# A nanobody against VapC, one side chain at a time

The target was the tRNA(fMet)-specific endonuclease VapC from Eubacteriales.

Target sequence: MKSNYICLDTSVFVKVLVEEEDSDKATSLMKNIIQSGQLIVLPSFAWAEVGTVLRKKRRRKELAIQEADDFWLEFRQFPGVEYLSDELLMDRAWKISRYFDMPTLYDAAFLAVAEIVKERTGEICEFWTADQRLVDQLNGRKDYVRWLKE

Starting nanobody, numbered sequentially along the chain: DVQLVESGGGLVQPGGSLRLSCAASGRTFSILTMGWFRQAPGKEREFIGAISWVSGWTYYAVSEKGRFTISRDNSKNTLYLQMNSLRPEDTAVYYCAASDHVRGRREPEDYDYWGQGTLVTVSS

Computed backbone of the complex, before any changes:
Amino acid sequence: MKSNYICLDTSVFVKVLVEEEDSDKATSLMKNIIQSGQLIVLPSFAWAEVGTVLRKKRRRKELAIQEADDFWLEFRQFPGVEYLSDELLMDRAWKISRYFDMPTLYDAAFLAVAEIVKERTGEICEFWTADQRLVDQLNGRKDYVRWLKE
Amino acid sequence: DVQLVESGGGLVQPGGSLRLSCAASGRTFSILTMGWFRQAPGKEREFIGAISWVSGWTYYAVSEKGRFTISRDNSKNTLYLQMNSLRPEDTAVYYCAASDHVRGRREPEDYDYWGQGTLVTVSS
């Protein structure tokens, strides 16, 4: 079923901006998102995660100073990005993290975004990730999760 | 492959305006970035600006003073450079470039495909 909504792991979004392994898959996914007119829904801290990755790459001199600035501005102006930041997100992320015994809330917050979007709109919100450990940990119990490499 | 053809160059008086076009053909679905560079006699190729074909965000050289505007027409796979308030120091060969890989936006080595260039001469 086609949906107007999608959620992306920070590492997937970064692969659209900065050359990394599987950037070809990430850019293909993003082109499809834009062509389909989908809205990218993210947890409100996601901008800090993207910014942190860019800052770390700049500090390690993997990016020139201007390149890091360029990618930050492109992210900030990226079309179709919406942030979810309400108490339901926090509570759902807590419940998900407890259920899977996750060591932090970050992955759980992305999963929570996808679930809340589904509940509010009636449309499946896929969550795409490049993190094999997360995919393995979920063990197929979240049917909206997609692995970038597959 | 991607092929790029610039057009719109010519002779213009100081203070005038000129619009350059760059038509892309071939495997245009692979394009991620397109940009404009110029090269004046005896100088290195200079970045003017670029546009992400994915996000639509435009990037301009840090030194750019707002006289040049980059835009695109997705239906024609065409990149534009609108140049206003032209000065003799803008005299150069103007090049269109495109990249099909995720890279930076500001250096010639960031781009995989190049047009032949179009000459712009600003002279009284």
């Amino acid at each position: 079923m086609k949906s107007n909504y999608i959620c992306l792991d920070t590492s997937v979004f970064v692969k659209v901006l900065v050359e990394e392994e599987d950037s070809d898959k990430a850019t293909s996914l993003m082109k499809n998102i834009i062509q389909s007119g989908q809205l990218i829904v993210l947890p409100s801290f996601a901008w800090a995660e993207v910014g942190t990755v860019l800052r770390k790459k700049r500090r390690r001199k993997e990016l020139a100073i201007q390149e890091a600035d360029d990618f930050w501005l492109e992210f900030r102006q990226f079309p179709g990005v919406e942030y979810l930041s309400d108490e339901l997100l926090m509570d759902r992320a807590w419940k998900i993290s407890r259920y899977f015994d996750m060591p932090t809330l970050y992955d759980a917050a992305f999963l929570a975004v996808a679930e809340i979007v589904k509940e509010r709109t009636g449309e499946i919100c896929e969550f795409w990730t490049a993190d094999q450990r997360l995919v393995d940990q979920l063990n197929g119990r979240k049917d909206y999760v997609r692995w970038l490499k597959e | 492959d991607v092929q790029l053809v610039e057009s719109g160059g010519g002779l213009v008086q100081p203070g005038g305006s000129l619009r350059l076009s760059c038509a892309a053909s071939g495997r245009t679905f692979s394009i991620l970035t397109m940009g404009w560079f110029r090269q004046a006699p005896g100088k290195e190729r200079e970045f003017i600006g670029a546009i992400s074909w994915v996000s639509g965000w435009t990037y301009y050289a840090v030194s750019e003073k707002g006289r040049f505007t980059i835009s695109r027409d997705n239906s024609k796979n065409t990149l534009y450079l609108q140049m206003n308030s032209l000065r003799p120091e803008d005299t150069a060969v103007y090049y269109c470039a495109a990249s099909d890989h995720v890279r930076g936006r500001r250096e010639p080595e960031d781009y995989d495909y190049w047009g032949q260039g179009t000459l712009v001469t600003v002279s009284s």

All structures and outcomes described here were predicted by computation, and none was measured in an experiment.

## The binder's CDR1 and CDR2 loops

The first trial changed the binder's CDR2 with Y59→K, which was predicted to be detrimental to binding. Neither the starting design nor the variant could be placed reliably on the target, so contacts could not explain the cost of trading an aromatic ring for a flexible, positive side chain. The start remained the baseline, the best design so far.

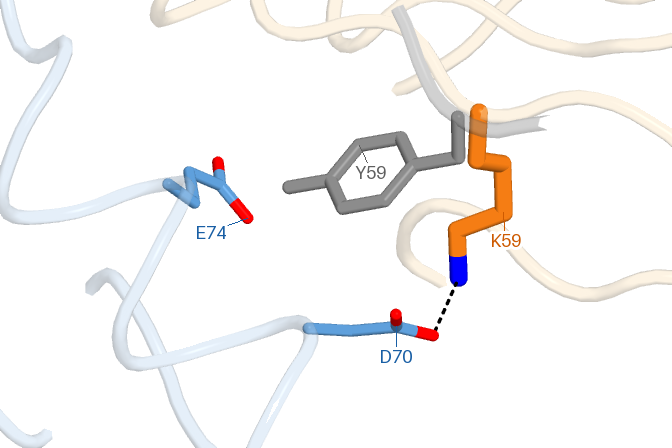
Y59→K near target D70 and E74, with the old side chain in gray, the new one in orange and target residues in blue. These views use one predicted model apiece and draw its polar contacts as dashes; some don't hold up in repeat predictions, and the text doesn't count them.

I31→L, in the binder's CDR1, sent predicted binding down relative to the baseline. These side chains differ only in where they branch, and with both binding poses uncertain, no structural cause could be assigned. Isoleucine stayed.

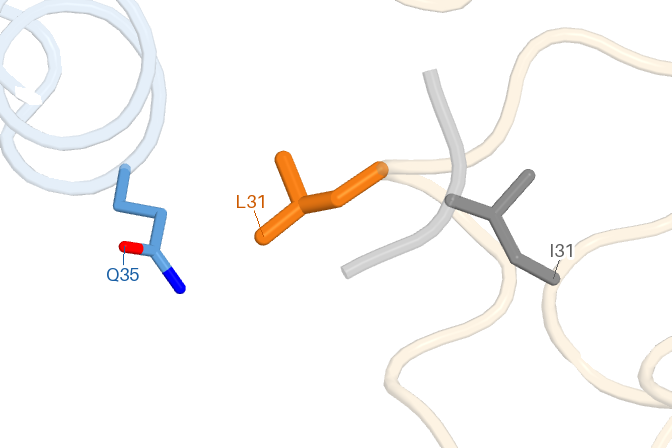
I31→L near target Q35, with the old binder laid onto the new pose.

Put simply, W57→T in CDR2 made the modelled binder stick more tightly. A credible pose emerged, in which T57 rested against target L73 and E74 and hydrogen-bonded to target Q77. A small side chain with a hydroxyl may have suited this partly polar helix surface better than bulky tryptophan. The variant became the baseline.

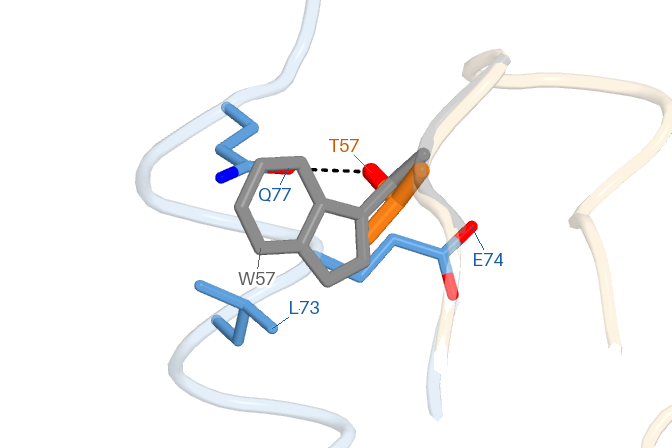
W57→T with target L73, E74 and Q77.

## CDR3 beside target Q66 and D70

With R106→N introduced in CDR3, the binder's predicted affinity fell sharply. R106 had lain against target Q66 and D70, forming a salt bridge with the latter, whereas the variant had no dependable pose. Asparagine is polar, but it probably lacked the reach and charge that suited this acidic site.

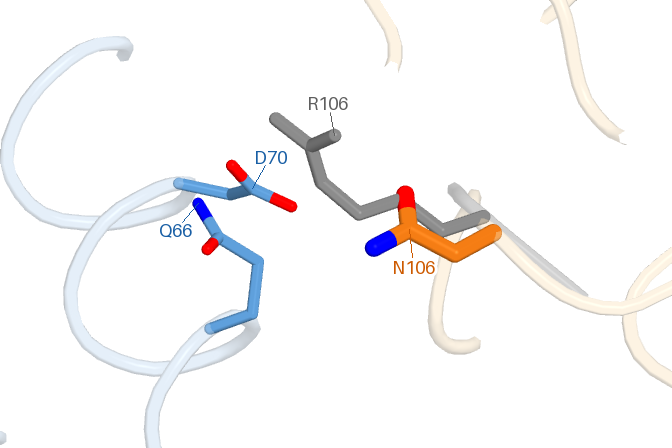
R106→N laid onto the earlier design's pose, with target Q66 and D70.

As far as predicted binding went, R106→L was strongly detrimental. Leucine offered a nonpolar surface but nothing to pair with the carboxylate of target D70, and the pose again became uncertain. Packing alone seemed a poor substitute for the salt bridge.

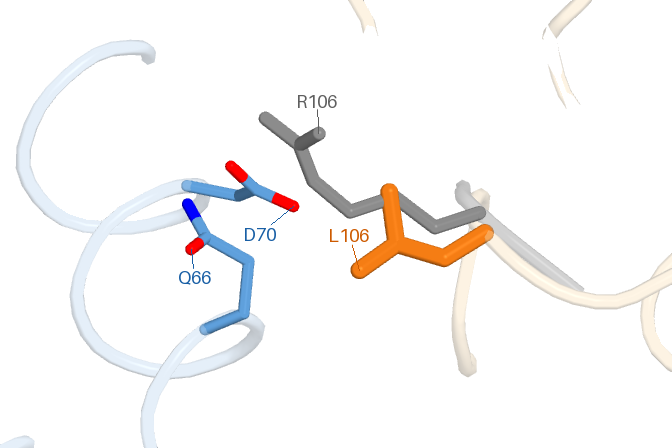
R106→L laid onto the earlier design's pose, with target Q66 and D70.

R106→Y on the binder left computed binding far below the baseline. Tyrosine is large and can donate a hydrogen bond, yet this variant could not be placed reliably either. All three replacements were uncharged, suggesting that the positive charge mattered, and R106 was retained.

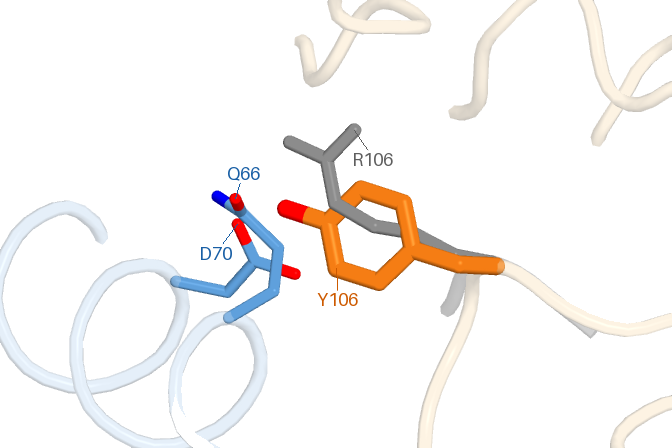
R106→Y laid onto the earlier design's pose, with target Q66 and D70.

## CDR2 against the target's helices

V54→L in CDR2 made the binder hold the target far more tightly in the prediction. V54 had touched target K31 and F78, while L54 touched target K31 and I34. Leucine's extra reach may have improved the fit against this largely nonpolar patch, which includes the hydrocarbon stem of the lysine. Although a hydrogen bond from the binder's I31 backbone to target K31 was lost, L54 joined T57 in the baseline.

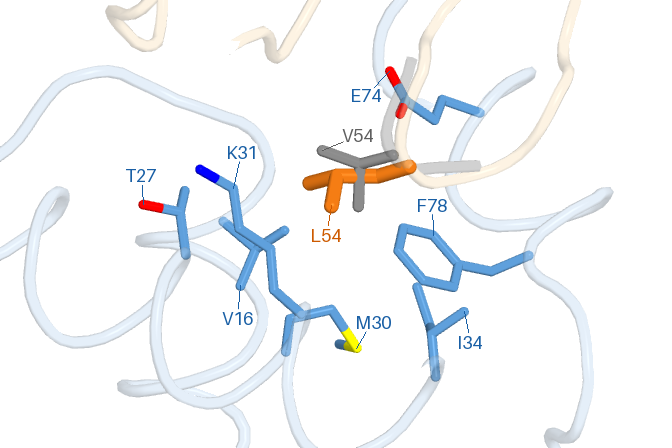
V54→L among target residues including M30, K31, I34 and F78.

With Y59→N introduced, the binder's computed affinity dropped steeply. Y59 had covered target D70 and L73 while hydrogen-bonding to target E74, and without it no trustworthy pose remained. Asparagine can form hydrogen bonds too, but was probably too short to do both jobs. Y59 stayed.

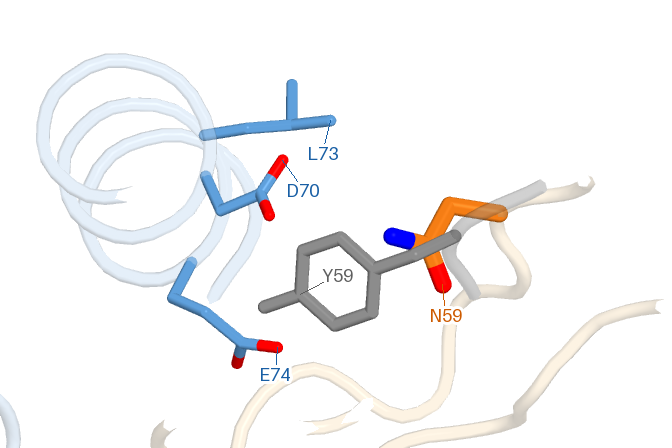
Y59→N with target D70, L73 and E74.

## Around target E19, F71 and E74

For modelled binding, R103→Q in CDR3 was detrimental. R103 had only grazed target E19 and F71. Q103 hydrogen-bonded to the backbone of target V16 and lay against target L17, V18 and E19, while binder V102 lost contact with target S23. The new contacts did not explain the decline, though losing a positive charge near the acidic E19 may have contributed. The change was dropped.

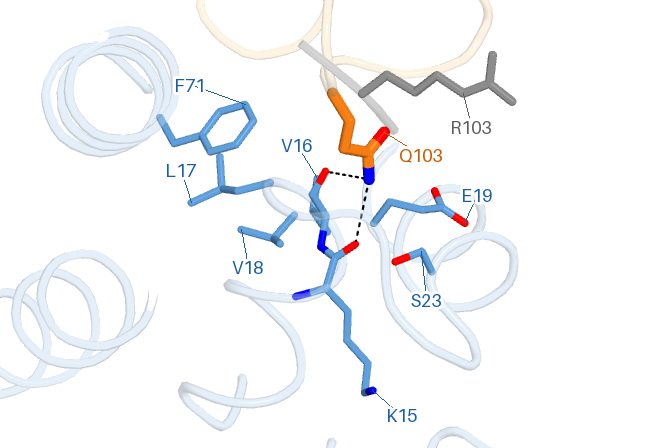
R103→Q with target residues including V16, L17, V18, E19 and F71.

S55→D in the binder's CDR2 pushed predicted binding far below the baseline. S55 had nestled against target E74 and F78, with a hydrogen bond to E74, and the variant had no well-defined pose. Aspartate probably put a negative charge beside that glutamate, turning an attraction into a repulsion. Serine was kept.

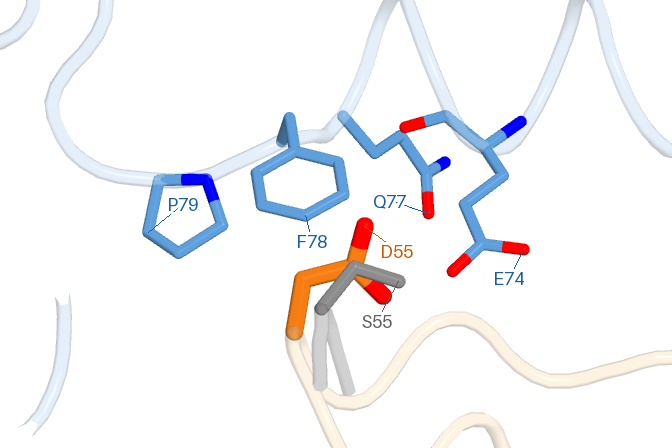
S55→D laid onto the earlier design's pose, with target E74, Q77, F78 and P79.

In short, R105→T in CDR3 made the modelled binder stick much less tightly. R105 had formed a salt bridge with target E74, and the threonine variant could not be positioned with confidence. The lost bridge was one possible cause, but a single substitution could not separate the removal of arginine from the arrival of threonine. The baseline stood.

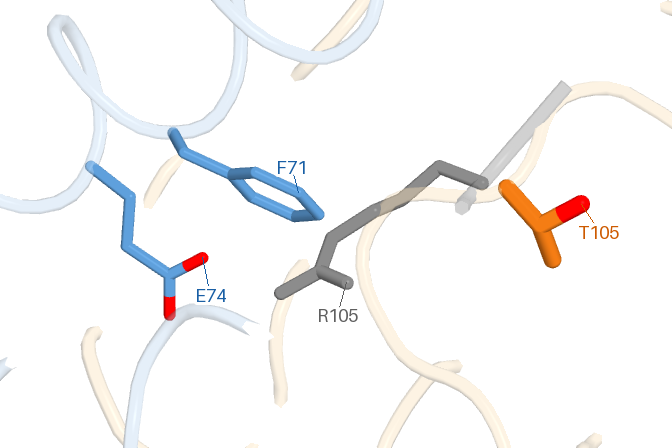
R105→T with target F71 and E74.

With G104→H introduced in CDR3, the binder's expected affinity fell. Glycine had made only glancing contact with target E67 and F71. Histidine pressed against both and hydrogen-bonded to E67, and binder R103 gained contact with target E19. These additions did not account for the result. The loop may have needed glycine's backbone freedom, and G104 was retained.

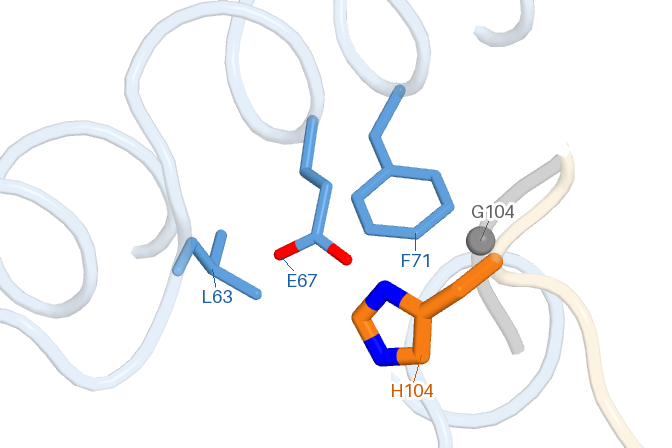
G104→H with target L63, E67 and F71.

As far as binding the target went, R105→L was predicted to be beneficial. The salt bridge to target E74 disappeared, and L105 merely brushed target D70. Elsewhere, binder I31 regained its backbone hydrogen bond to target K31 and settled against target K31 and Q35. Meanwhile, binder F29 lost its backbone hydrogen bond to target K31, binder L32 left target T27, and binder L54 left target K31.

The bridge was therefore apparently dispensable, and its loss alone could not explain the threonine result. Threonine branches close to the backbone and may have disturbed the loop, whereas leucine may have let the binder seat differently. L105 entered the baseline.

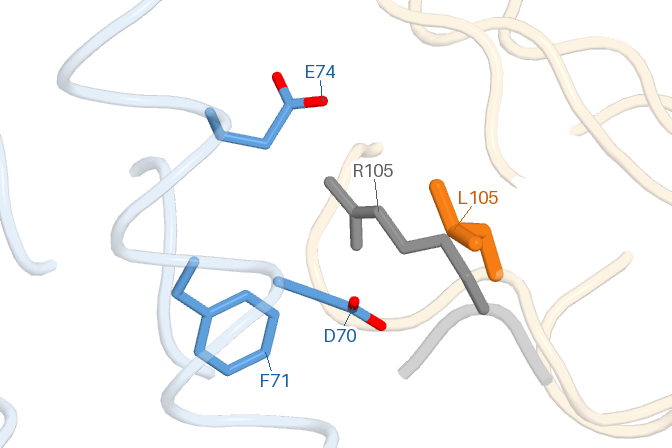
R105→L with target D70, F71 and E74.

## The contacts at target D70 and K31

R106→Y, tried again on the binder now carrying L54 and L105, took predicted binding far below the baseline. R106 had touched target Q66 and formed a salt bridge with target D70. Y106 lay against both and hydrogen-bonded to D70.

Other contacts shifted as well. Target V16 gained packing from binder L54 but lost it from binder V102 and R103. R103 instead hydrogen-bonded to that valine's backbone and touched target F71, while binder Y59 lost its hydrogen bond to the backbone of target D70. Despite this complication, the result again suggested that a neutral hydrogen bond could not replace the charge pair. R106 stayed.

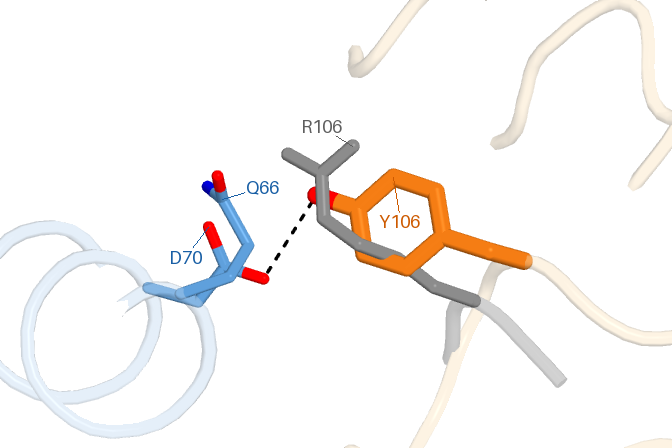
R106→Y with target Q66 and D70.

Put simply, I31→L in CDR1 now made the modelled binder stick more tightly, and it was kept. Both residues touched target K31 and Q35 and made a backbone hydrogen bond to K31, so the contacts did not reveal why. The same change had hurt the starting design, suggesting that its value depended on the rest of the interface.

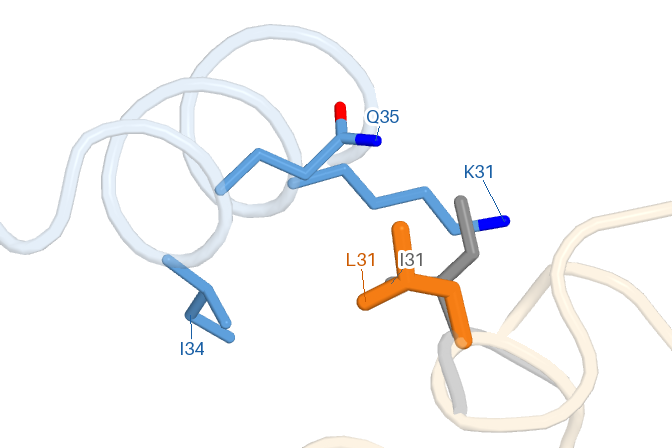
I31→L with target K31, I34 and Q35.

## The interface as a whole

The best design overall combined W57→T, V54→L, R105→L and I31→L. It had a confidently modelled interface and ranked far above the start in predicted binding.

Final sequence: DVQLVESGGGLVQPGGSLRLSCAASGRTFSLLTMGWFRQAPGKEREFIGAISWLSGTTYYAVSEKGRFTISRDNSKNTLYLQMNSLRPEDTAVYYCAASDHVRGLREPEDYDYWGQGTLVTVSS

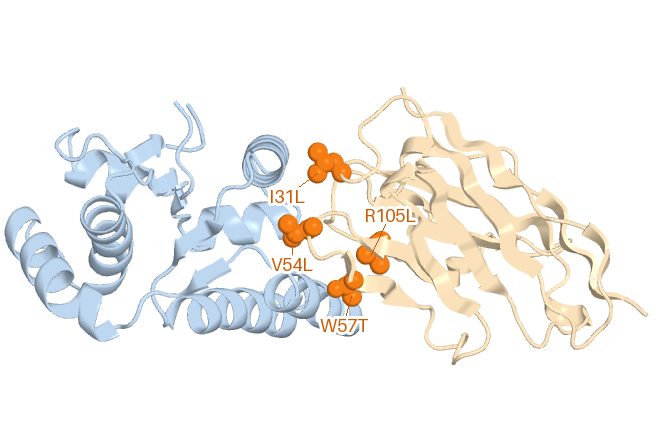
The whole final complex, with the target in pale blue, the binder in pale orange and the side chains that differ from the start as orange spheres.

Along the target helix bearing D70 and E74, the predictions favored hydrogen-bond donors and a well-placed positive charge. Binder S52, S55 and Y59 all hydrogen-bonded to target E74, binder Y59 and the small T57 covered target L73, and binder R106 paired with target D70.

On the neighboring patch, they favored nonpolar side chains. In the final model, binder L54 met target M30 and F78, and binder L31 met target K31 and Q35. Binder W53 lay across target T27, M30, K31 and I34, and binder D100 formed a salt bridge with target K31, although neither position was varied.

Within the binder's CDR3, they also favored glycine at 104, leucine at 105 and arginine at 103, which ended in salt bridges with target E19 and D24. The binder choices to avoid, by these predictions, were an uncharged residue at 106, aspartate at 55, tryptophan at 57, lysine or asparagine at 59, glutamine at 103, histidine at 104 and threonine at 105, even where they appeared to add contacts.